# Designing a minibinder for an archaeal M24 metallopeptidase

The target is an M24 family metallopeptidase from a Euryarchaeota archaeon, possibly a single domain of it.

Target sequence: MYHMYCSDVTRTVVVGAASEEQSRMHDTVARAQAAALAKMKPGSKGKSVDAAARDLIDRTKYKGRFIHGLGHSIGLAVHDGGALNPSSDLVLRPNMVFTDEPGVYVPGFGGVRIEDDVLITKKGPRYMSTAPRGLLEL

Starting design, a 65-residue minibinder: QPLLVNIKRDKSGKIRLYMFLDGKELLVVDGKLYEIIDGKLIERPMSKELKEIVEKVIKAFRAIN

Backbone model:
Amino acid sequence: MYHMYCSDVTRTVVVGAASEEQSRMHDTVARAQAAALAKMKPGSKGKSVDAAARDLIDRTKYKGRFIHGLGHSIGLAVHDGGALNPSSDLVLRPNMVFTDEPGVYVPGFGGVRIEDDVLITKKGPRYMSTAPRGLLEL
Amino acid sequence: QPLLVNIKRDKSGKIRLYMFLDGKELLVVDGKLYEIIDGKLIERPMSKELKEIVEKVIKAFRAIN
Repeated sequence: MYHMYCSDVTRTVVVGAASEEQSRMHDTVARAQAAALAKMKPGSKGKSVDAAARDLIDRTKYKGRFIHGLGHSIGLAVHDGGALNPSSDLVLRPNMVFTDEPGVYVPGFGGVRIEDDVLITKKGPRYMSTAPRGLLEL
Repeated sequence: QPLLVNIKRDKSGKIRLYMFLDGKELLVVDGKLYEIIDGKLIERPMSKELKEIVEKVIKAFRAIN
């Protein structure tokens, strides 16, 4: 299995018509993912990418509910593996691939996570997965 | 209440569904239902209703890939 063709994808759906709170939670995570994406370019540090998502979430009612790192490396371009988390000093370089996977988890209510693989290019980040990221109502 | 479901497909193609339902944190993987208690997986029987929901969610997820 080639790592470039076998990617991690997470989506969140709702069975039923989404409540206002479920929609707000999903929108918050989607905005956090976009904020992290904007920082995923050559020269950025892993902690700066994580902070982009985490700071956005922490400015909402979901402060403290993003309880894991923003993402991790995929493939061989990052020697010794890599993490995008609050303490990561890893410097992003072209041809690296990372997951971009913010999540918000509210005890007793539920959680949202949206995850895509991102290729770092000289011109900036590119999503490698193409599935729609909106909240699908089933 | 509408049910939030997180669906992950890993690089091997395995699909995991995570949800909070009836006060429980649940994982569905490989056709089996687990309750997550203190980080441990406890297998539970899957009701007909939940099985239908799981099948609907997996079908929808595959359609948007």

All structures and binding effects described here are computed predictions, and none has been measured.

## The first strand and the helix

What does p.Leu3Trp do near the start of the binder's first strand? It is predicted to be strongly deleterious. Leu3 forms a backbone hydrogen bond with target Val15, and tryptophan keeps that bond while also resting against the valine. These contacts do not explain the loss, but they show that an added contact need not improve a design.

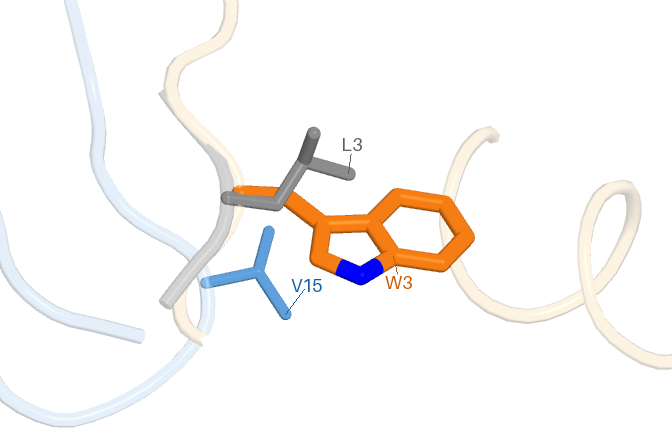
The p.Leu3Trp substitution beside target Val15, with the old side chain in gray, the new one in orange and the target in blue. Throughout, dashed lines are the polar contacts of just the one model drawn; the text follows the consensus of the predictions, so the two can differ.

How does the binder's helix respond to p.Phe61Pro? The substitution is predicted to be neutral and is not kept. Phe61 lies against target Val9 and Arg11, whereas proline finds no lasting partner. Elsewhere, binder Ile64 reaches target Val9, binder Leu4 and Phe20 meet target Gly110, and Phe20 leaves target Gly108 and Phe109. The new contacts may compensate for the missing ring.

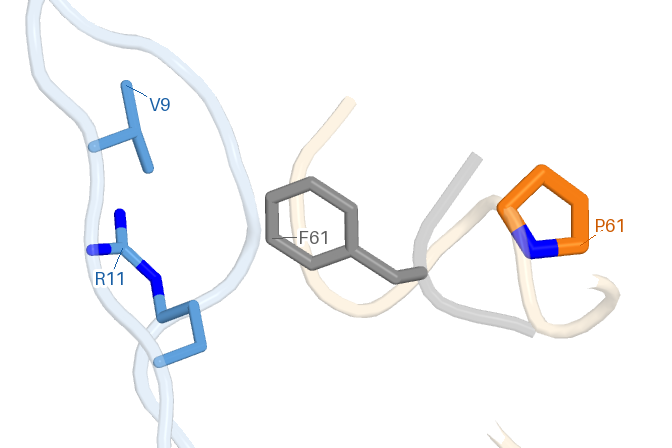
The p.Phe61Pro substitution with target Val9 and Arg11.

What happens when p.Ile7Arg puts a charge in the first strand? The predicted effect is strongly deleterious. Ile7 pairs its backbone with target Arg11 and touches target Val13, but the variant cannot be placed on the target with confidence. A long, positive side chain may be unwelcome between a valine and another arginine, although the uncertain pose makes this speculative.

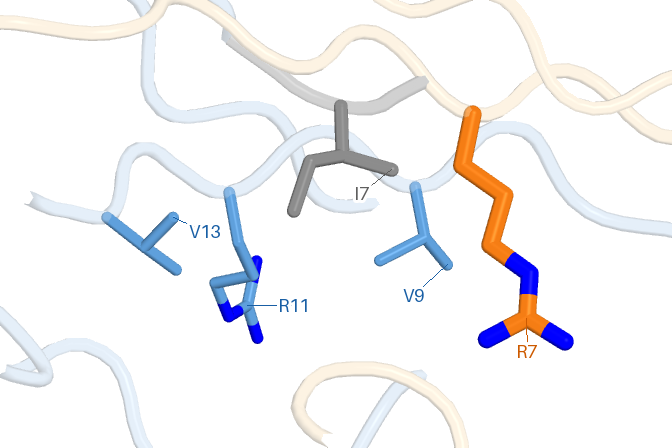
The p.Ile7Arg variant laid onto the earlier design's pose, with target Val9, Arg11 and Val13.

One residue earlier, how does p.Asn6Asp fare? It too is predicted to be strongly deleterious. Asn6 hydrogen-bonds to target Thr12 and the backbone of target Gly111, and aspartate trades these bonds for a salt bridge with target Arg113. Binder Pro2, Leu4 and Ile7 also lose touch with target Gly16, Val112 and Val13, respectively. Aspartate lacks asparagine's side-chain hydrogen-bond donor, and the salt bridge may not repay the cost of partly burying a charge.

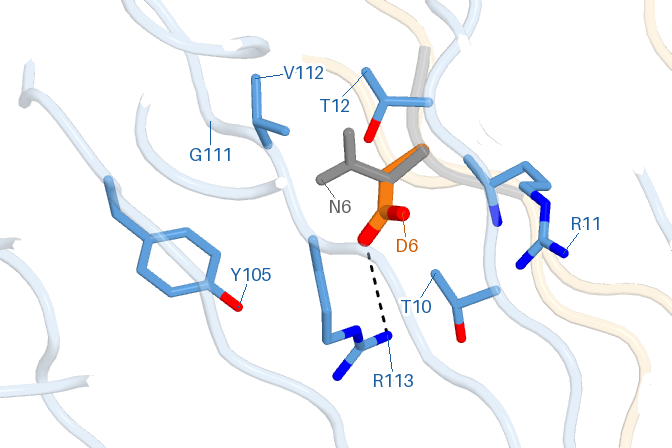
The p.Asn6Asp substitution among target Thr12, Gly111, Val112 and Arg113.

## The loops and the second strand

What follows from p.Pro2Leu in the binder's N-terminal loop? This variant is predicted to be strongly deleterious. Pro2 sits against target Gly16, Ala17 and Gln22, and its backbone hydrogen-bonds to Gln22. Leucine instead settles among target Thr12, Gln22, Gly110 and Val112, and the pose shifts. Binder Gln1 and Leu3 take over the backbone pairing with target Val15 and Val13 from binder Leu3 and Val5. The strand has slipped by two residues, which suggests that leucine encourages a less favorable alignment.

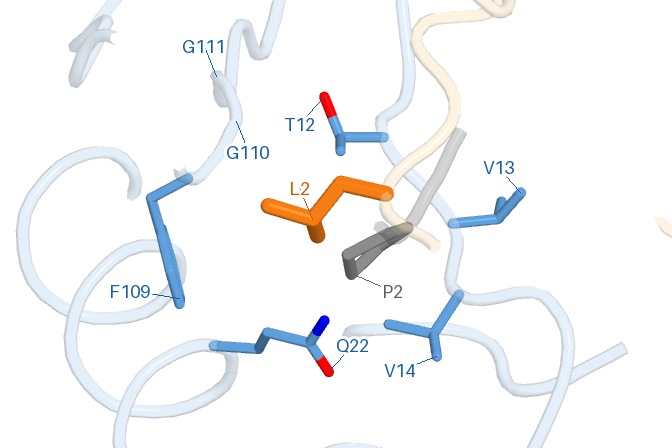
The p.Pro2Leu substitution, with the old binder laid onto the new pose near target Thr12, Val13, Gln22 and Gly110.

On the second strand, what comes of the hydroxyl added by p.Phe20Tyr? The change is predicted to be neutral, so the starting sequence remains the best design so far. Phe20 touches target Gly108 and Phe109, while tyrosine touches target Gly110, apparently an even exchange.

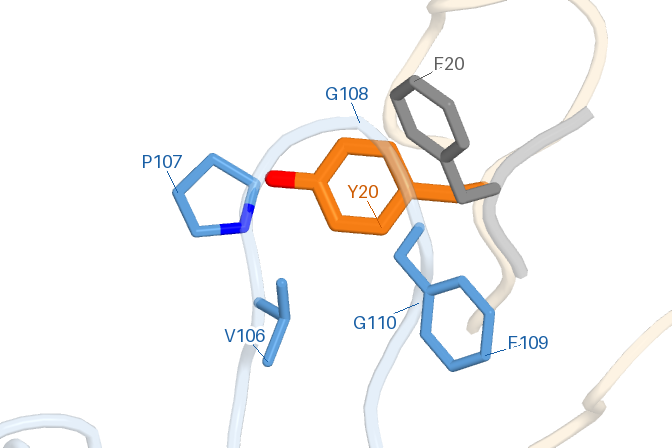
The p.Phe20Tyr substitution beside target Gly108, Phe109 and Gly110.

What about p.Lys11Arg, in the loop after the first strand? It is predicted to be beneficial, and this variant becomes the best design so far. Lys11 contacts target Cys6 and hydrogen-bonds through its backbone to target Asp8. Arginine preserves both interactions and also lies against target Ser7, Asp8 and Ile74. Its broad, flat guanidinium group probably covers this patch better with the same charge. The gain comes even though binder Ile7 loses contact with target Val13 and binder Lys56 loses its hydrogen bond to target Leu138.

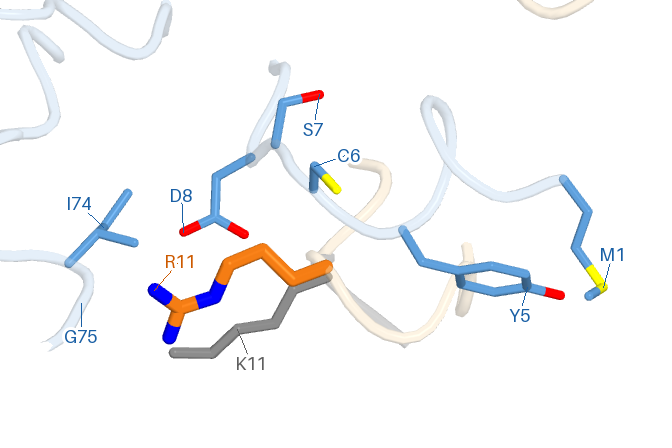
The p.Lys11Arg substitution with target Cys6, Ser7, Asp8 and Ile74.

## The far ends of the first strand and the helix

With binder Arg11 carried forward, what does p.Ile7Val do? It is predicted to be neutral and is not adopted. Valine keeps the backbone pairing with target Arg11 but gives up isoleucine's packing against it. Binder Leu3 gains contact with target Val15 and binder Asn6 bonds to the backbone of target Arg113, while binder Lys8 and Phe20 lose some packing. Both isoleucine and valine are beta-branched and suit strands, which may explain the tolerance.

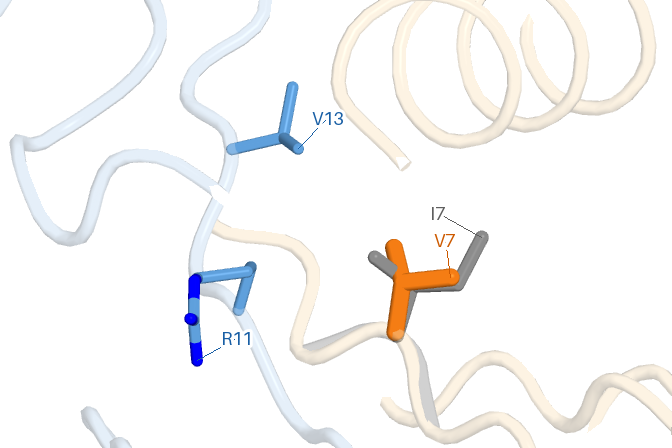
The p.Ile7Val substitution near target Arg11 and Val13.

How do p.Arg9Lys in the strand and p.Arg11Leu in the adjoining loop behave together? The pair is predicted to be deleterious. Lys9 retains the backbone bond to target Val9. Leu11 still touches target Ser7, Asp8 and Ile74, but loses the Cys6 contact and the hydrogen bond to Asp8, and binder Lys8 also leaves Asp8. A looser loop is a plausible cause, though neither substitution can be blamed alone.

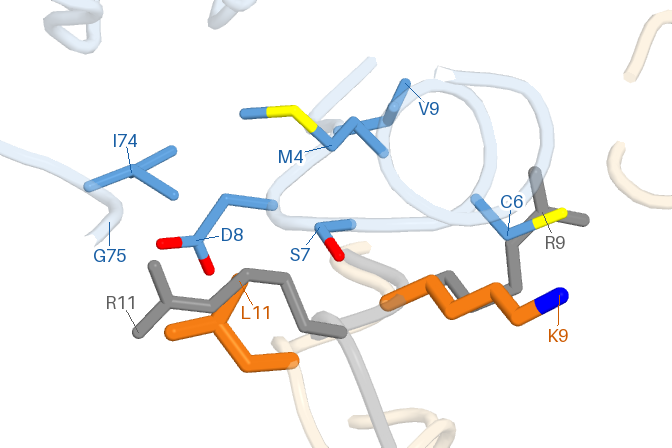
The p.Arg11Leu and p.Arg9Lys substitutions with target Cys6, Ser7, Asp8, Val9 and Ile74.

At the end of the helix, what is the effect of p.Ile64Pro? It is predicted to be deleterious. Ile64 only grazes target Arg11, Ala131, Pro132 and Leu136, and proline makes no persistent contact. Those light touches may matter, or proline may disturb the helix end, although its tolerance at position 61 argues against a general rule for this helix.

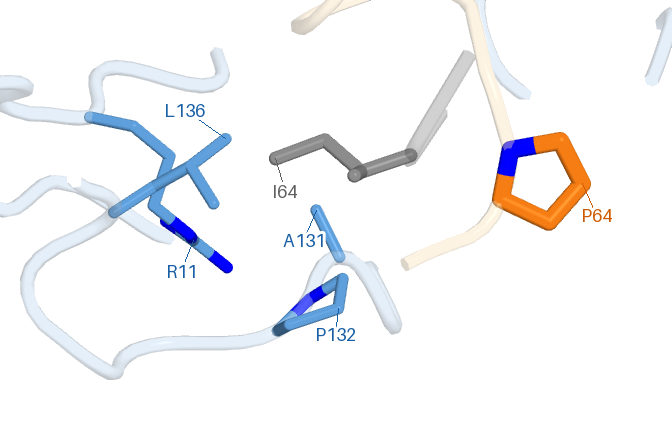
The p.Ile64Pro substitution with target Arg11, Ala131, Pro132 and Leu136.

Back on the strand, how does p.Arg9Val perform? The prediction is again deleterious. The backbone bond to target Val9 survives, and binder Ile64 even gains contact with target Pro132. The contacts leave the result unexplained, but a residue that pairs through its backbone evidently cannot be assumed to accept any side chain.

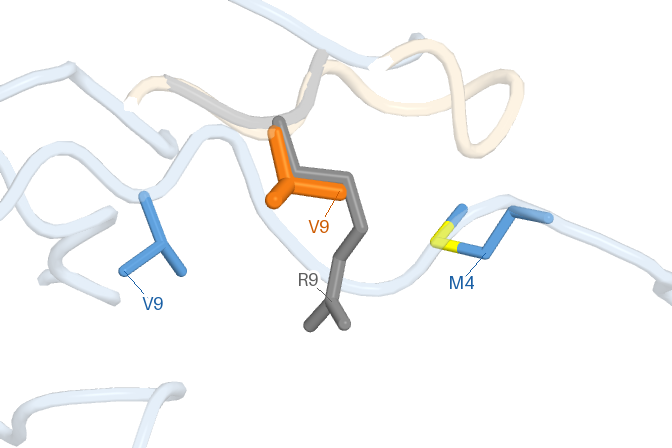
The binder's p.Arg9Val substitution beside target Met4 and Val9.

What if p.Val5Leu in the strand accompanies p.Ile64Val in the helix? Together they are predicted to be neutral, and neither is kept. Leu5 maintains the backbone bond to target Val13 and adds packing against it, while Val64 brushes only target Ala131 and Pro132. Binder Pro2, Leu3 and Leu4 gain contacts along the target strand, and binder Lys8 loses target Asp8. Each substitution could be harmless, or their effects could cancel.

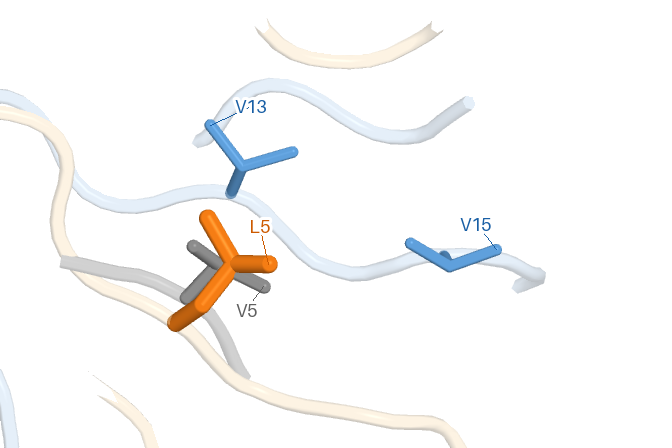
The p.Val5Leu substitution with target Val13 and Val15.

What does a longer side chain, from p.Ile64Met, do at the helix end? It is predicted to be neutral, so isoleucine stays. Flexible methionine makes fuller contact with target Arg11, Pro132 and Leu136, which isoleucine only skims. Closer packing at this edge seems to add little.

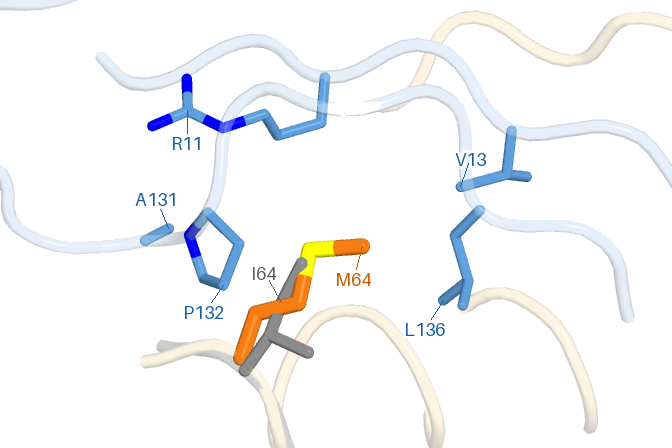
The p.Ile64Met substitution against target Arg11, Pro132 and Leu136.

How does p.Lys8Asn in the strand combine with p.Lys56Leu in the helix? The variant is predicted to be neutral, and both lysines remain. Lys8 touches target Asp8 and Thr10 and forms a salt bridge with target Glu115. Asparagine stays against Thr10 and hydrogen-bonds to it, to Glu115 and to the backbone of target Val9, perhaps making up for the salt bridge. At position 56, either side chain rests against target Leu138.

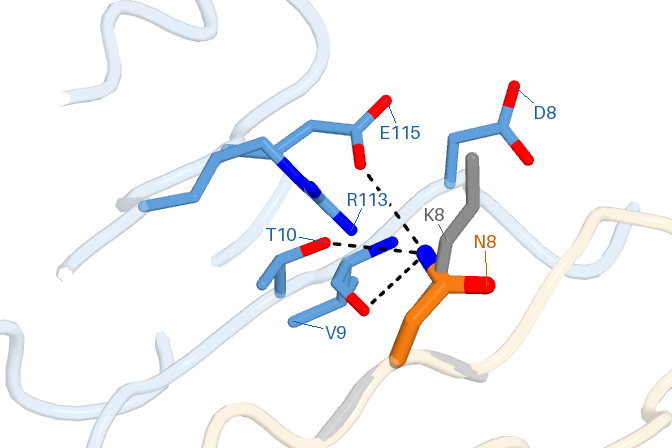
The p.Lys8Asn substitution with target Asp8, Val9, Thr10 and Glu115.

## The N-terminus and the adjoining strand

What happens when p.Leu4Gln makes a strand position polar? The effect is predicted to be neutral, leaving the best design so far unchanged. Leu4 contacts target Gln22, whereas glutamine lies against target Thr12 and Val14 and hydrogen-bonds to the backbone of target Gly111. The binder's first three residues gain contacts, and its Lys8 loses target Asp8. The site appears to accommodate either chemistry.

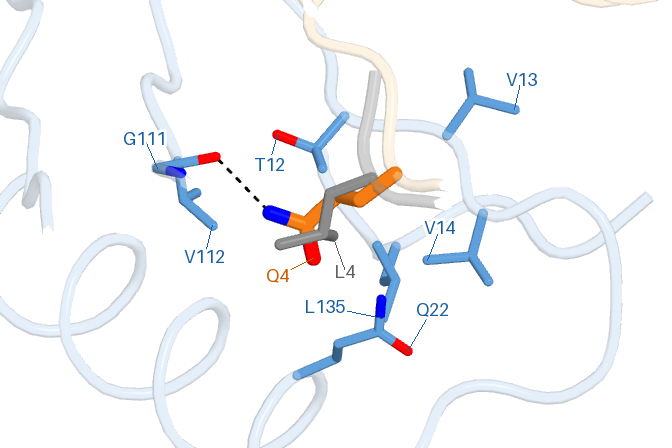
The p.Leu4Gln substitution among target Thr12, Val14, Gln22 and Gly111.

What do p.Leu3Asn and p.Ile7Leu do together in this strand? They are predicted to be strongly deleterious. Both positions keep their backbone pairing. Asn3 adds contact with target Val15 and a hydrogen bond to target Gln22, while Leu7 loses the packing against target Arg11. Among other rearrangements, binder Pro2 and Leu4 lose their hydrogen bond and contact, respectively, with Gln22. Asparagine may compete for that residue, or losing beta-branching at position 7 may weaken the strand, and this variant cannot separate the two.

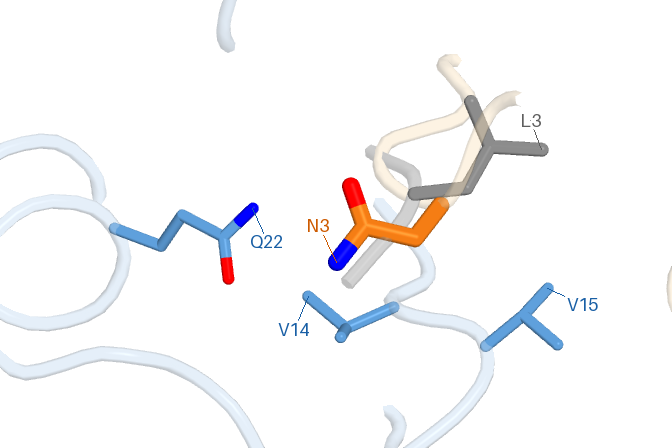
The p.Leu3Asn substitution with target Val14, Val15 and Gln22.

What results from pairing p.Pro2Gly in the N-terminal loop with p.Ile7Val? The combination is predicted to be beneficial and becomes the best design so far. Where proline only touches target Ala17, glycine forms a backbone-to-backbone hydrogen bond with it, while keeping the bond to target Gln22. Val7 again retains only its backbone pairing with target Arg11. Binder Gln1 gains a hydrogen bond to target Ser19 and contact with Gln22, binder Ile53 reaches target Val15, and binder Lys8 loses its packing against target Asp8 and Thr10.

Because p.Ile7Val alone is predicted to be neutral in the same background, glycine is the likely source of the gain. Unlike proline, it has a backbone NH to donate. Leucine has one too, but glycine has no side chain that could draw the strand out of alignment.

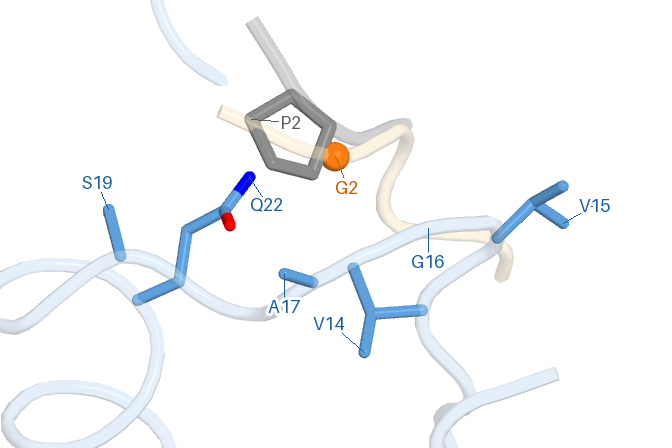
The p.Pro2Gly substitution near target Ala17, Ser19 and Gln22.

With both substitutions carried forward, how does p.Asn6Ile fare in the middle of the strand? It is predicted to be beneficial and is kept. Asparagine's hydrogen bonds to target Thr12 and Gly111 give way to packing against target Tyr105, Gly111, Val112 and Arg113, while binder Gln1 loses contact with target Phe109. Taken with the aspartate result, this suggests a sheltered site that accepts a neutral amide, resists a negative charge and prefers a nonpolar, strand-favoring side chain.

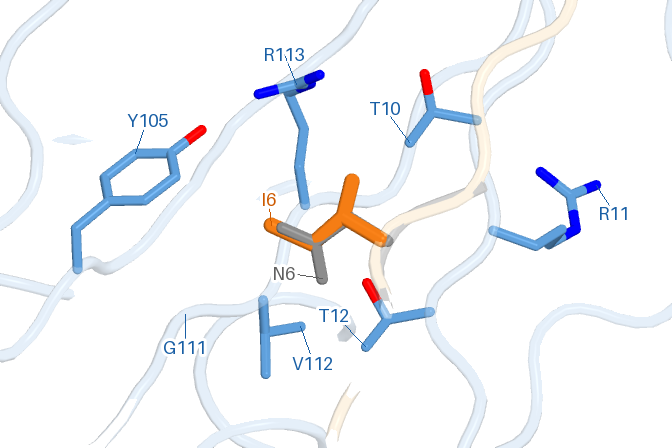
The p.Asn6Ile substitution among target Thr12, Tyr105, Gly111, Val112 and Arg113.

## The whole interface

The best design overall carries p.Pro2Gly, p.Asn6Ile, p.Ile7Val and p.Lys11Arg. Together they are predicted to be strongly beneficial relative to the start, and the interface is modelled with confidence.

Final design: QGLLVIVKRDRSGKIRLYMFLDGKELLVVDGKLYEIIDGKLIERPMSKELKEIVEKVIKAFRAIN

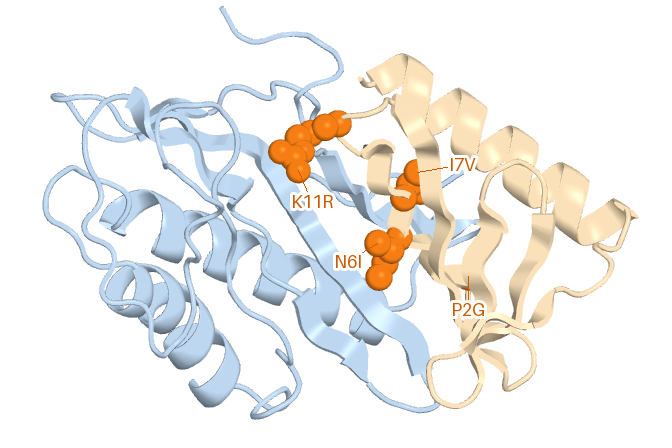
The final complex, with the target in pale blue, the binder in pale orange and the side chains that differ from the start as orange spheres.

The predictions favor a binder that lays a strand alongside the target's own, with binder positions 3, 5, 7 and 9 pairing through their backbones with target Val15, Val13, Arg11 and Val9. Glycine at position 2 extends this pairing to target Ala17. The favored side chains are a nonpolar isoleucine at position 6, against target Tyr105 and Val112, and a broad arginine at position 11, across target Cys6, Ser7, Asp8 and Ile74. Isoleucine or valine suits position 7, and binder Leu3 and Arg9 are best retained.

Support comes from binder Lys8 at target Glu115, binder Phe20 at target Gly108 and Phe109, and the helix over target Val9, Arg11, Val13, Leu136 and Leu138. Binder positions 4, 5, 8, 20, 56, 61 and 64 each tolerate a replacement, alone or in a pair, without predicted gain.

The predictions argue against leucine at position 2, tryptophan at 3, aspartate at 6, arginine at 7, valine at 9 and proline at 64, and against combining Asn3 with Leu7 or Lys9 with Leu11. They favor keeping the strand aligned and matching each side chain to its site over simply adding contacts.